The site on Dictyostelium discoideum PTEN, within its phosphatase tensin-type domain, posed a mixed chemical problem. Its helices and loops placed aromatic and sulfur-containing side chains among charged residues and backbone groups, so a binder had to cover nonpolar surface without leaving polar atoms unpaired.

Target sequence: RRYQKNGYDLDLAYITDNIVAMGFPSEKVEGVFRNPMKDVQRFLDQYHKDHFKVYNLCSERVYDHSKFYGRVGYYPFDDHNAPQFEMIDAFCRDVDAWMKEDSKNIAVIHCKAGKGRTGLMICCWLMYCGMWKNTEDSLRFYAALRTYNQKGVTIPSQIRYVGYFGRSIRES

Starting nanobody (VHH) sequence: QLQLVESGGGLVQAGGSMRLSCAASGTFDILVMGWHRQAPGKQRELVAKIGSVFTVYDDSVKGRFTISRDNTKNTVYLQMNSLKVEDTAVYYCAAQDRLRLRKEYWGQGTQVTVSS

In silico complex, binder last:
């Protein structure tokens, strides 16, 4: 799904009112389906000025954190892989702390394509905050909001780790 | 362990308003509190739930019901406006503890009856 309103055309979707998934914000000239950094910055400053934090999950790409006023969380792991459990937990605690600072705050999560790695972390967050109790509902919800074809998190190891994380917070 | 006590139910005319309260006893890290309802012959269904950073409403009550939470009292409220006969049900408070087994805790329920 894309955000196509008010002159914007971004690979970006609201998963909840305060959780946003997007593709990598790039300064390089890429195809029409890429997120230009300046457009992403303009979008966030227009609709969420001073109330957004960006979470970069890419191990393979970085940008200067000043692009988002230093409000960047860096939780990298390789494409098509799952992160260490400790990283998922640290990410969820970071998002939780940020959200609790102000009710207007949003978290903007991206990897390269903004689907698989992003979906893993968002699904874990949805269970961590208690919005969804079980893994299947979290995965289904994410896929419905992020995609048209219901193919959100598709890598088996990523799906398993969402399940492992969900079990760990229910059993702790 | 964690005990939930509902209050505020009763009889109300269609179009009217009612406020339900649910107090949780004890000291817990309560992750989510919410309201479910069960009409006669039907399954218990979610009405609304609230966490520290989110609220969720069933589509049938959006715009009419408002859930809120007072963390200092461990109390959740359900403000119900523009009540309809189909809102008639036993309303149950529910809570989930973050720190222990993710067990769901339920109150005994309070009857809400909406007359035409």
């Amino acid at each position: 799904r894309r955000y196509q309103k008010n002159g914007y055309d971004l690979d970006l979707a609201y998963i909840t009112d305060n959780i946003v998934a997007m593709g990598f914000p790039s300064e390089k000239v890429e195809g029409v389906f890429r997120n230009p950094m300046k457009d992403v910055q303009r979008f966030l400053d227009q609709y969420h000025k001073d109330h957004f934090k960006v979470y970069n999950l890419c191990s393979e790409r970085v940008y200067d954190h000043s692009k988002f006023y230093g409000r960047v969380g860096y939780y990298p792991f390789d494409d098509h892989n799952a992160p260490q459990f400790e990283m998922i937990d640290a990410f969820c605690r970071d998002v939780d702390a940020w959200m609790k600072e102000d009710s207007k705050n949003i978290a903007v999560i991206h990897c390269k394509a903004g689907k698989g790695r992003t979906g893993l972390m968002i699904c874990c967050w949805l269970m961590y905050c208690g919005m969804w109790k079980n893994t299947e509902d979290s995965l289904r919800f994410y896929a419905a909001l992020r995609t048209y074809n219901q193919k959100g998190v598709t890598i088996p190891s990523q799906i398993r780790y969402v399940g492992y994380f969900g079990r760990s917070i229910r059993e702790s | 362990q964690l005990q939930l006590v509902e209050s505020g139910g009763g009889l109300v005319q269609a179009g009217g308003s009612m406020r339900l309260s649910c107090a949780a006893s004890g000291t817990f890290d309560i992750l989510v509190m919410g309201w479910h309802r069960q009409a006669p012959g039907k399954q218990r269904e979610l009405v609304a739930k609230i966490g520290s950073v989110f609220t969720v409403y069933d589509d049938s009550v959006k715009g009419r019901f408002t859930i809120s939470r007072d963390n200092t009292k461990n109390t959740v409220y359900l403000q119900m406006n523009s009540l309809k006969v189909e809102d008639t049900a036993v309303y149950y408070c529910a809570a989930q503890d973050r720190l222990r087994l993710r067990k769901e805790y339920w109150g005994q329920g309070t009857q809400v009856t909406v007359s035409s």

Numbering ran sequentially along each chain and did not follow an antibody scheme. All structures were modeled, and the effects on binding were computed estimates that no experiment tested. Each mutant was built on and compared with the reference, meaning the best design so far, and substitutions were carried forward only where stated.

## Mutant 1: position 102

Glycine was put in place of Arg102, a CDR3 residue that only grazed target Arg170. The substitution was predicted to be tolerated, without benefit. The glycine backbone hydrogen-bonded to target Lys133, and binder Arg100 bonded to the backbone of target Arg170 and Glu171, but binder Glu104 lost its salt bridge to Lys133. These changes may have canceled out.

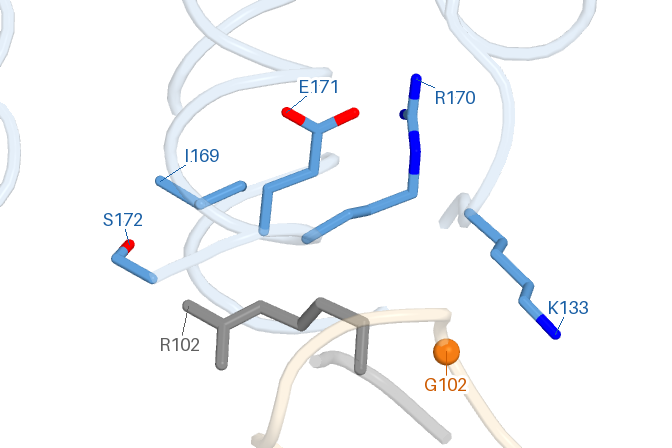
Glycine (new, orange) in place of Arg102 (old, gray), with target residues including Lys133 and Arg170 in blue. These views use one predicted model apiece and draw its polar contacts as dashes; the discussion ignores those that don't recur across predictions.

## Mutant 2: position 31

In CDR1, phenylalanine took the place of Leu31, which rested against target Gly130. This was computed to be unfavorable. The ring found no stable contact, suggesting that it fitted the loop poorly. Gains elsewhere, including a salt bridge from binder Arg98 to target Asp96, did not compensate.

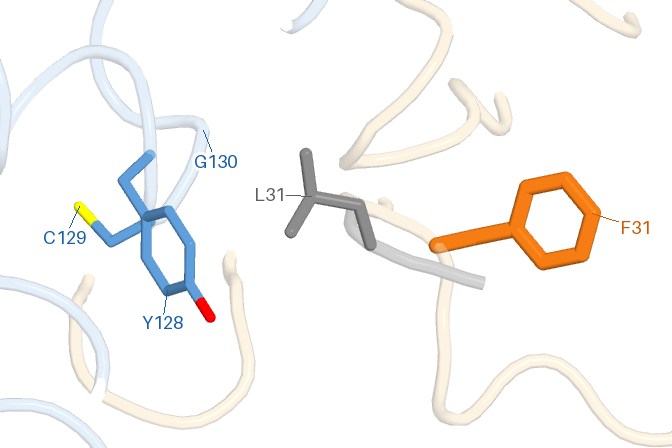
Phenylalanine in place of Leu31, with target Tyr128, Cys129 and Gly130.

## Mutant 3: position 52

Ser52 of CDR2 lay at the edge of contact with target Asp96 and Lys100. Tyrosine in its place was expected to reduce affinity. The mutant could not be positioned reliably on the target, so crowding by the larger side chain remained a conjecture.

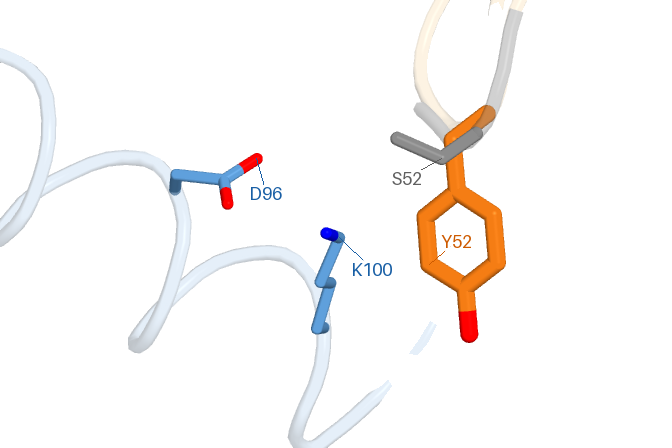
Tyrosine in place of Ser52, with target Asp96 and Lys100.

## Mutant 4: position 51

Serine was introduced in place of Gly51, a CDR2 residue without persistent target contact. It was predicted to be severely damaging, and no dependable binding mode emerged. Glycine permits tight packing and unusual backbone angles, either of which this loop may have needed.

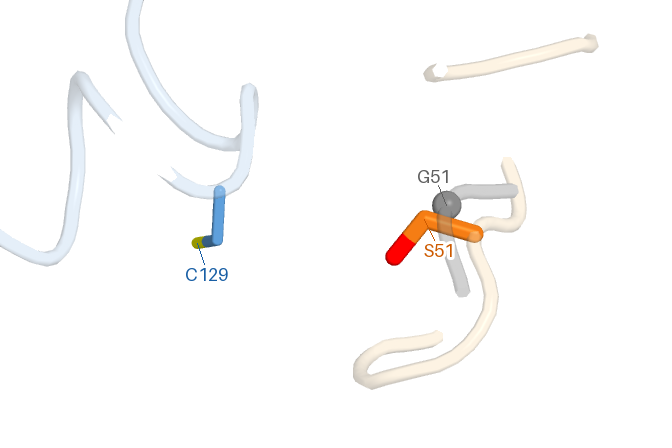
Serine in place of Gly51, with target Cys129.

## Mutant 5: position 31

This mutant carried isoleucine in place of Leu31, the CDR1 residue lying against target Gly130. The substitution was computed to be highly unfavorable. The binder's placement became uncertain, and no contacts could explain so large an effect between two isomers.

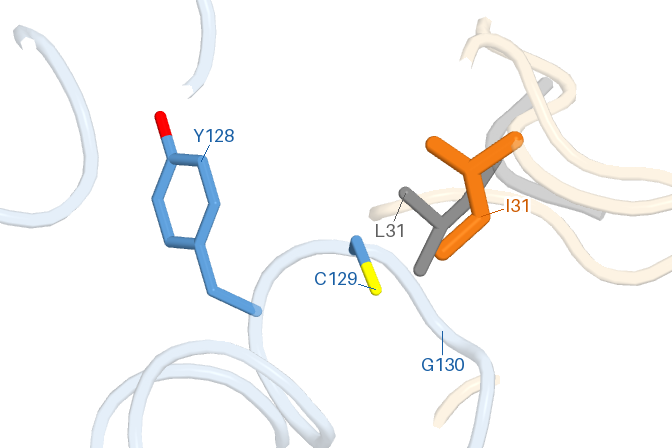
Isoleucine in place of Leu31, with target Tyr128, Cys129 and Gly130.

## Mutant 6: positions 53, 56, 100 and 102

CDR2 received phenylalanine in place of Val53 and isoleucine in place of Val56, while CDR3 received asparagine in place of Arg100 and glycine in place of Arg102. Val53 had contacted target Met99 and Trp125, with a backbone hydrogen bond to Asn18, and Val56 had rested on target Met131. Arg100 had no lasting contact, and Arg102 skimmed target Arg170.

The combination was expected to enhance affinity and became the reference. Phe53 kept the valine's contacts and extended to target Asp96 and Lys100. Ile56 stayed on Met131, Asn100 brushed Arg170, and Gly102 paired with the Arg170 backbone. Fuller coverage of the target helix was a plausible cause, although this mutant alone could not apportion credit.

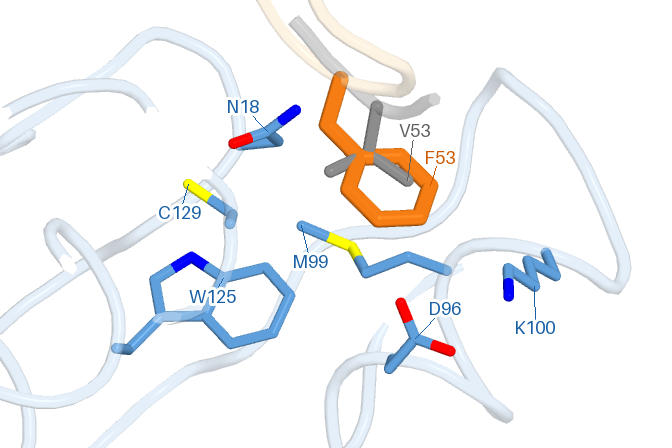
Phenylalanine in place of Val53, with target Asn18, Asp96, Met99, Lys100 and Trp125.

## Mutant 7: position 53

Valine was restored in place of Phe53, whose ring spanned target Asp96, Met99, Lys100 and Trp125. The reversal was predicted to be damaging. Valine retained Met99, Trp125 and the bond to target Asn18 but fell short of Asp96 and Lys100, and binder Leu31, Gly102 and Glu104 also lost contacts. This isolated a contribution from phenylalanine, probably through its greater reach.

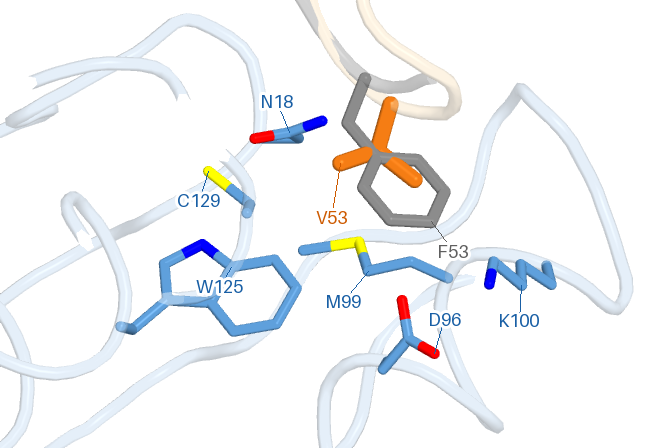
Valine in place of Phe53, with target Asn18, Asp96, Met99, Lys100 and Trp125.

## Mutant 8: position 31

Binder Leu31 now sat against target Cys129 and Gly130. Valine in its place was computed to be about neutral and was not kept. The shorter side chain made only glancing contact, perhaps offset by binder Arg98 engaging target Tyr128 and binder Leu99 bonding to target Ser172. Because valine is also beta-branched, branching alone could not explain the isoleucine result, although the reference had since changed.

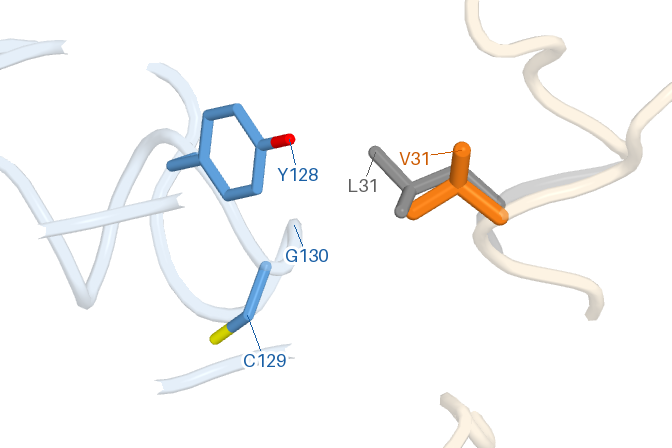
Valine in place of Leu31, with target Tyr128, Cys129 and Gly130.

## Mutant 9: position 96

Arginine was put in place of Gln96, a CDR3 residue that scarcely reached target Gly130 and Lys133. Predicted to be advantageous, it was carried forward. Arg96 hydrogen-bonded to the Gly130 backbone and lay against Lys133, while binder Glu104 lost its salt bridge to that lysine. The long side chain apparently delivered a donor to a backbone carbonyl, outweighing the lost ion pair.

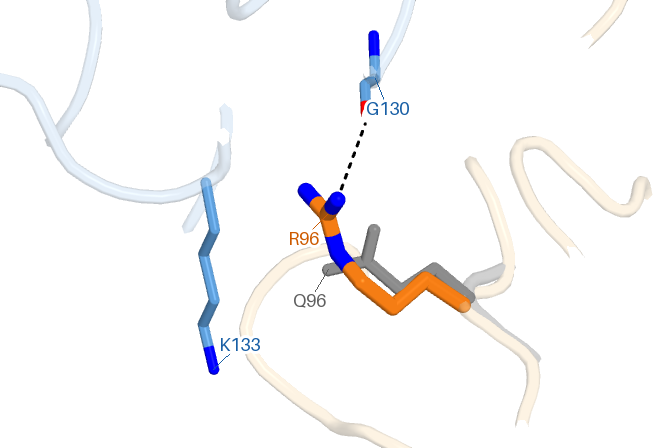
Arginine in place of Gln96, with target Gly130 and Lys133.

## Mutant 10: position 99

Leu99 of CDR3 had no consistent partner on the target. Serine in its place was computed to be favorable and entered the reference. Ser99 only grazed target Ser172, but neighboring binder Arg98 now lay against target Tyr128 and hydrogen-bonded to its backbone. The benefit was probably indirect, with the smaller residue letting the loop settle.

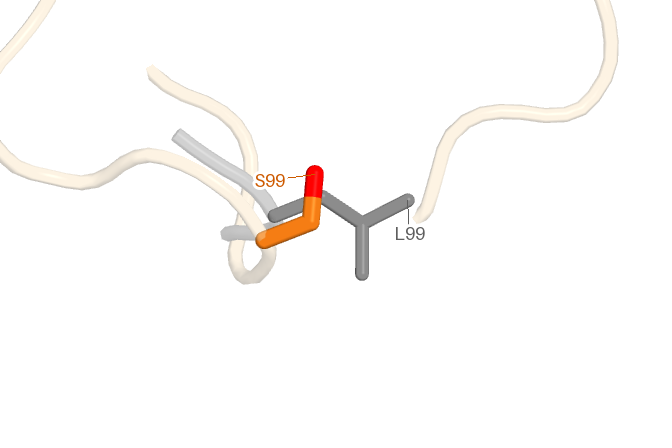
Serine in place of Leu99, with no target residue close enough to draw.

## Mutant 11: position 32

In CDR1, glutamine took the place of Val32, which was in marginal contact with target Gly130. The substitution was expected to reduce affinity sharply, even though glutamine made fuller contact with Gly130. The contacts did not explain this; burying an amide without hydrogen-bond partners was one possible cost.

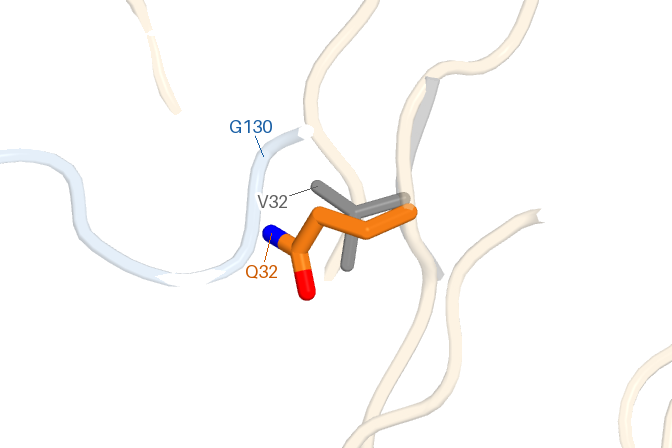
Glutamine in place of Val32, with target Gly130.

## Mutant 12: position 54

Phe54 of CDR2 covered target Cys129, Gly130 and Met131. Histidine in its place was predicted to be severely damaging. No reliable arrangement of the complex was found, but the smaller, more polar ring was presumably a poor match for this largely nonpolar stretch.

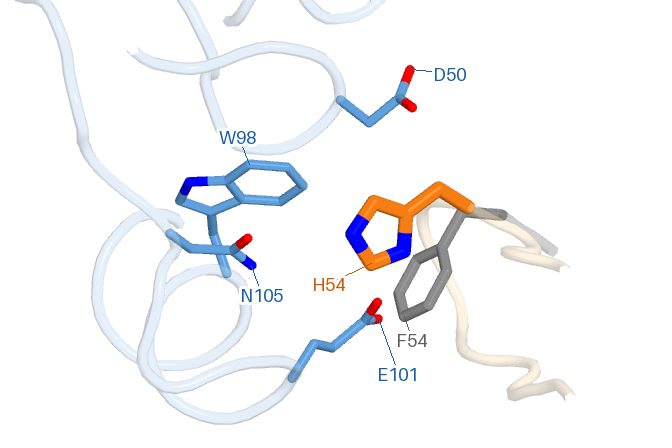
Histidine in place of Phe54, with the reference overlaid on the mutant's pose beside target Asp50, Trp98, Glu101 and Asn105.

## Mutant 13: position 99

Tyrosine was introduced in place of Ser99, the CDR3 residue that lightly touched target Ser172. The effect was computed to be slightly unfavorable. Tyrosine made the same faint contact, while binder Arg98 no longer rested on target Tyr128. As with leucine, bulk here seemed to hinder the adjacent arginine.

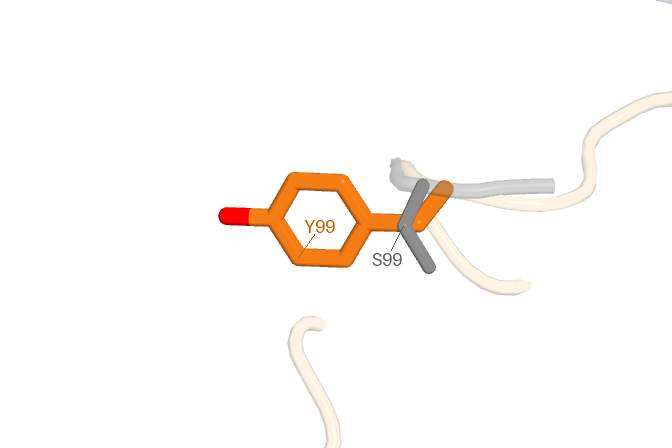
Tyrosine in place of Ser99, with no target residue within drawing range.

## Mutant 14: position 96

Glutamine returned in place of Arg96, which bonded to the backbone of target Gly130 and leaned on Lys133. This was expected to reduce affinity. Glutamine hardly reached either residue, and binder Arg98 left target Tyr128 and approached the like-charged target Lys100. The Glu104 salt bridge re-formed without rescuing the mutant, supporting the inference that the arginine's contacts mattered more.

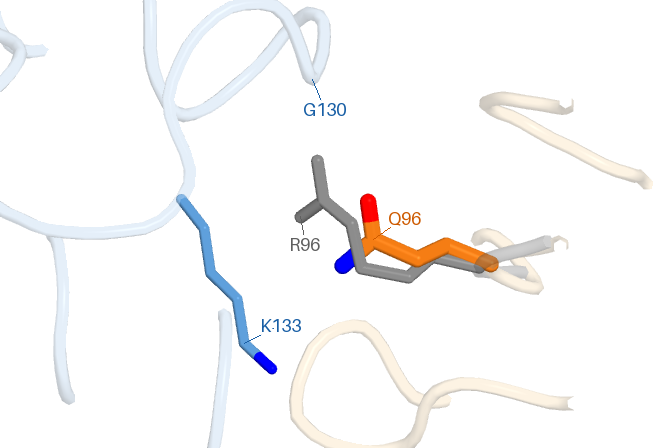
Glutamine in place of Arg96, with target Gly130 and Lys133.

## Mutant 15: position 49

Lys49 of CDR2 donated a hydrogen bond to the backbone of target Met131. Valine in its place was computed to be highly unfavorable. The binder adopted a different pose, with Val49 just reaching target Trp132. Valine has no side-chain donor, and the lost bond may have helped orient the binder.

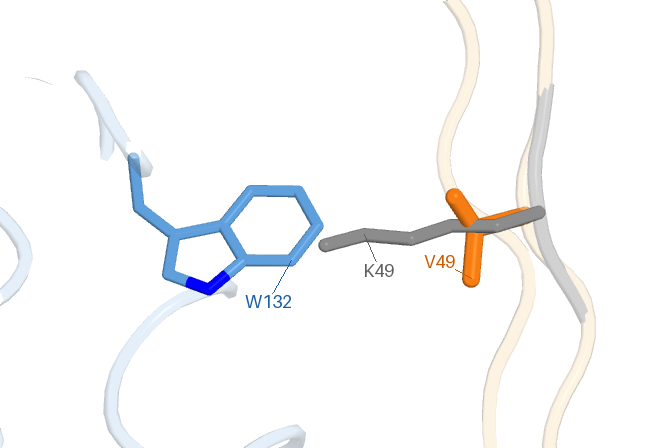
Valine in place of Lys49, with the reference overlaid on the mutant's pose beside target Trp132.

## Mutant 16: position 102

This mutant had glutamine in place of Gly102, whose backbone hydrogen-bonded to target Lys133 and Arg170. It was predicted to be tolerated but no better, so glycine stayed. Glutamine bonded to the backbone of target Lys133 and Gly166 and lay against Gly166 and Arg167. Other contacts were gained, but the Arg170 bond disappeared and binder Leu101 left target Ile169, suggesting an even trade.

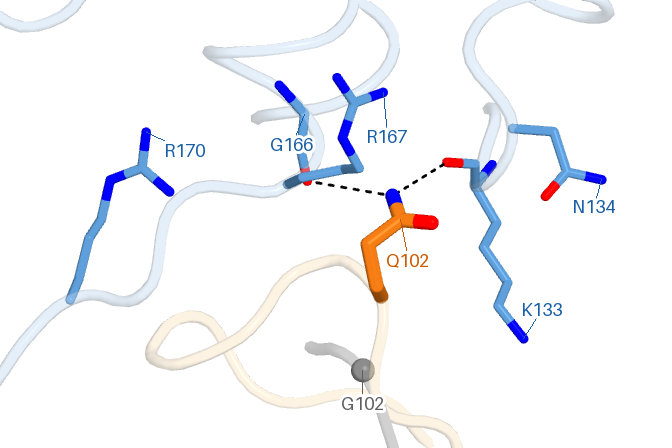
Glutamine in place of Gly102, with target Lys133, Gly166, Arg167 and Arg170.

## Mutant 17: position 97

Leucine was put in place of Asp97, a CDR3 residue with no sustained target contact. The substitution was expected to enhance affinity and was retained. Leucine likewise found no stable partner, although binder Val32 closed onto target Gly130. Direct contacts did not account for the gain, which may have reflected a change in loop shape or charge.

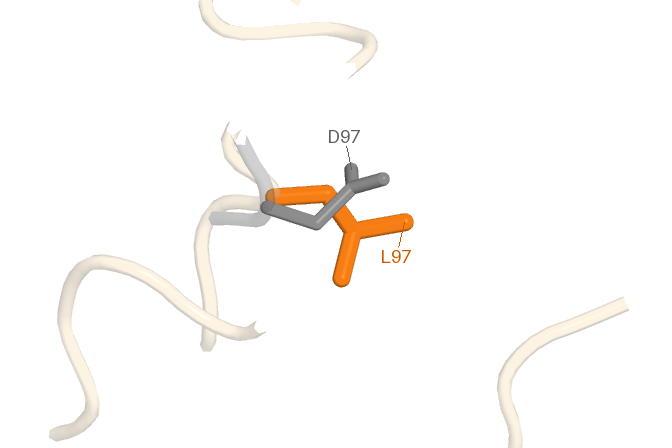
Leucine in place of Asp97, with no target residue near enough to show.

## Mutant 18: position 54

Isoleucine took the place of Phe54, the CDR2 ring lying across target Cys129, Gly130 and Met131. This was predicted to be severely damaging and left the binding geometry unresolved. Together with the histidine result, it suggested that neither hydrophobicity nor a ring was sufficient alone.

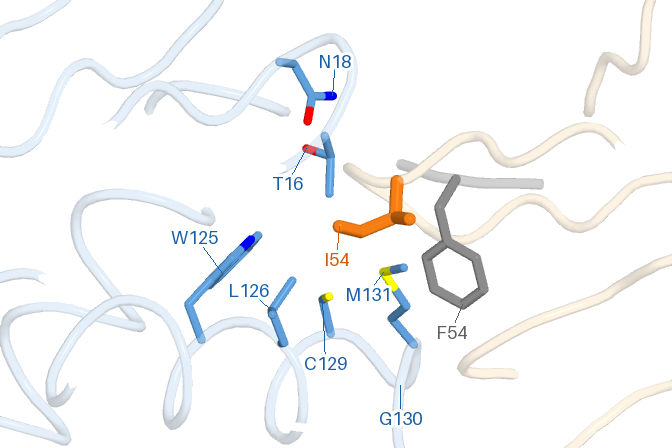
Isoleucine in place of Phe54, with target residues including Trp125, Cys129, Gly130 and Met131.

## The resulting design

The best design was mutant 17, computed to be far more favorable than the starting nanobody. It carried Phe53, Ile56, Arg96, Leu97, Ser99, Asn100 and Gly102, and its interface was modeled with confidence.

Final sequence: QLQLVESGGGLVQAGGSMRLSCAASGTFDILVMGWHRQAPGKQRELVAKIGSFFTIYDDSVKGRFTISRDNTKNTVYLQMNSLKVEDTAVYYCAARLRSNLGKEYWGQGTQVTVSS

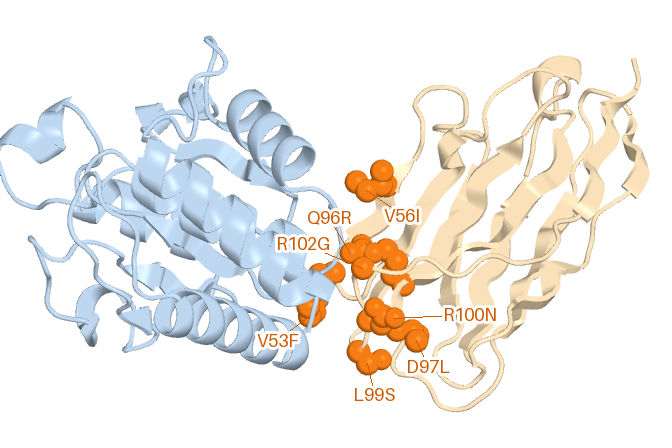
The final complex, with the target pale blue, the binder pale orange and side chains that differ from the start as orange spheres.

The predictions favored a binder that covered the target segment from Tyr128 to Met131 with nonpolar side chains while hydrogen-bonding to its backbone. Coverage came from the broad ring of binder Phe54, flanked by aliphatic Leu31, Val32 and Ile56. Long donors, binder Lys49, Arg96 and Arg98, reached the backbone of target Met131, Gly130 and Tyr128, respectively. Phenylalanine was also preferred at binder position 53, against target Trp125 and the helix bearing Met99.

In CDR3, the models favored a small residue at 99 and leucine over aspartate at 97, while position 102 accepted arginine, glycine or glutamine. They disfavored serine at binder position 51, tyrosine at 52, phenylalanine or isoleucine at 31 and glutamine at 32, along with every tested replacement of Lys49 or Phe54.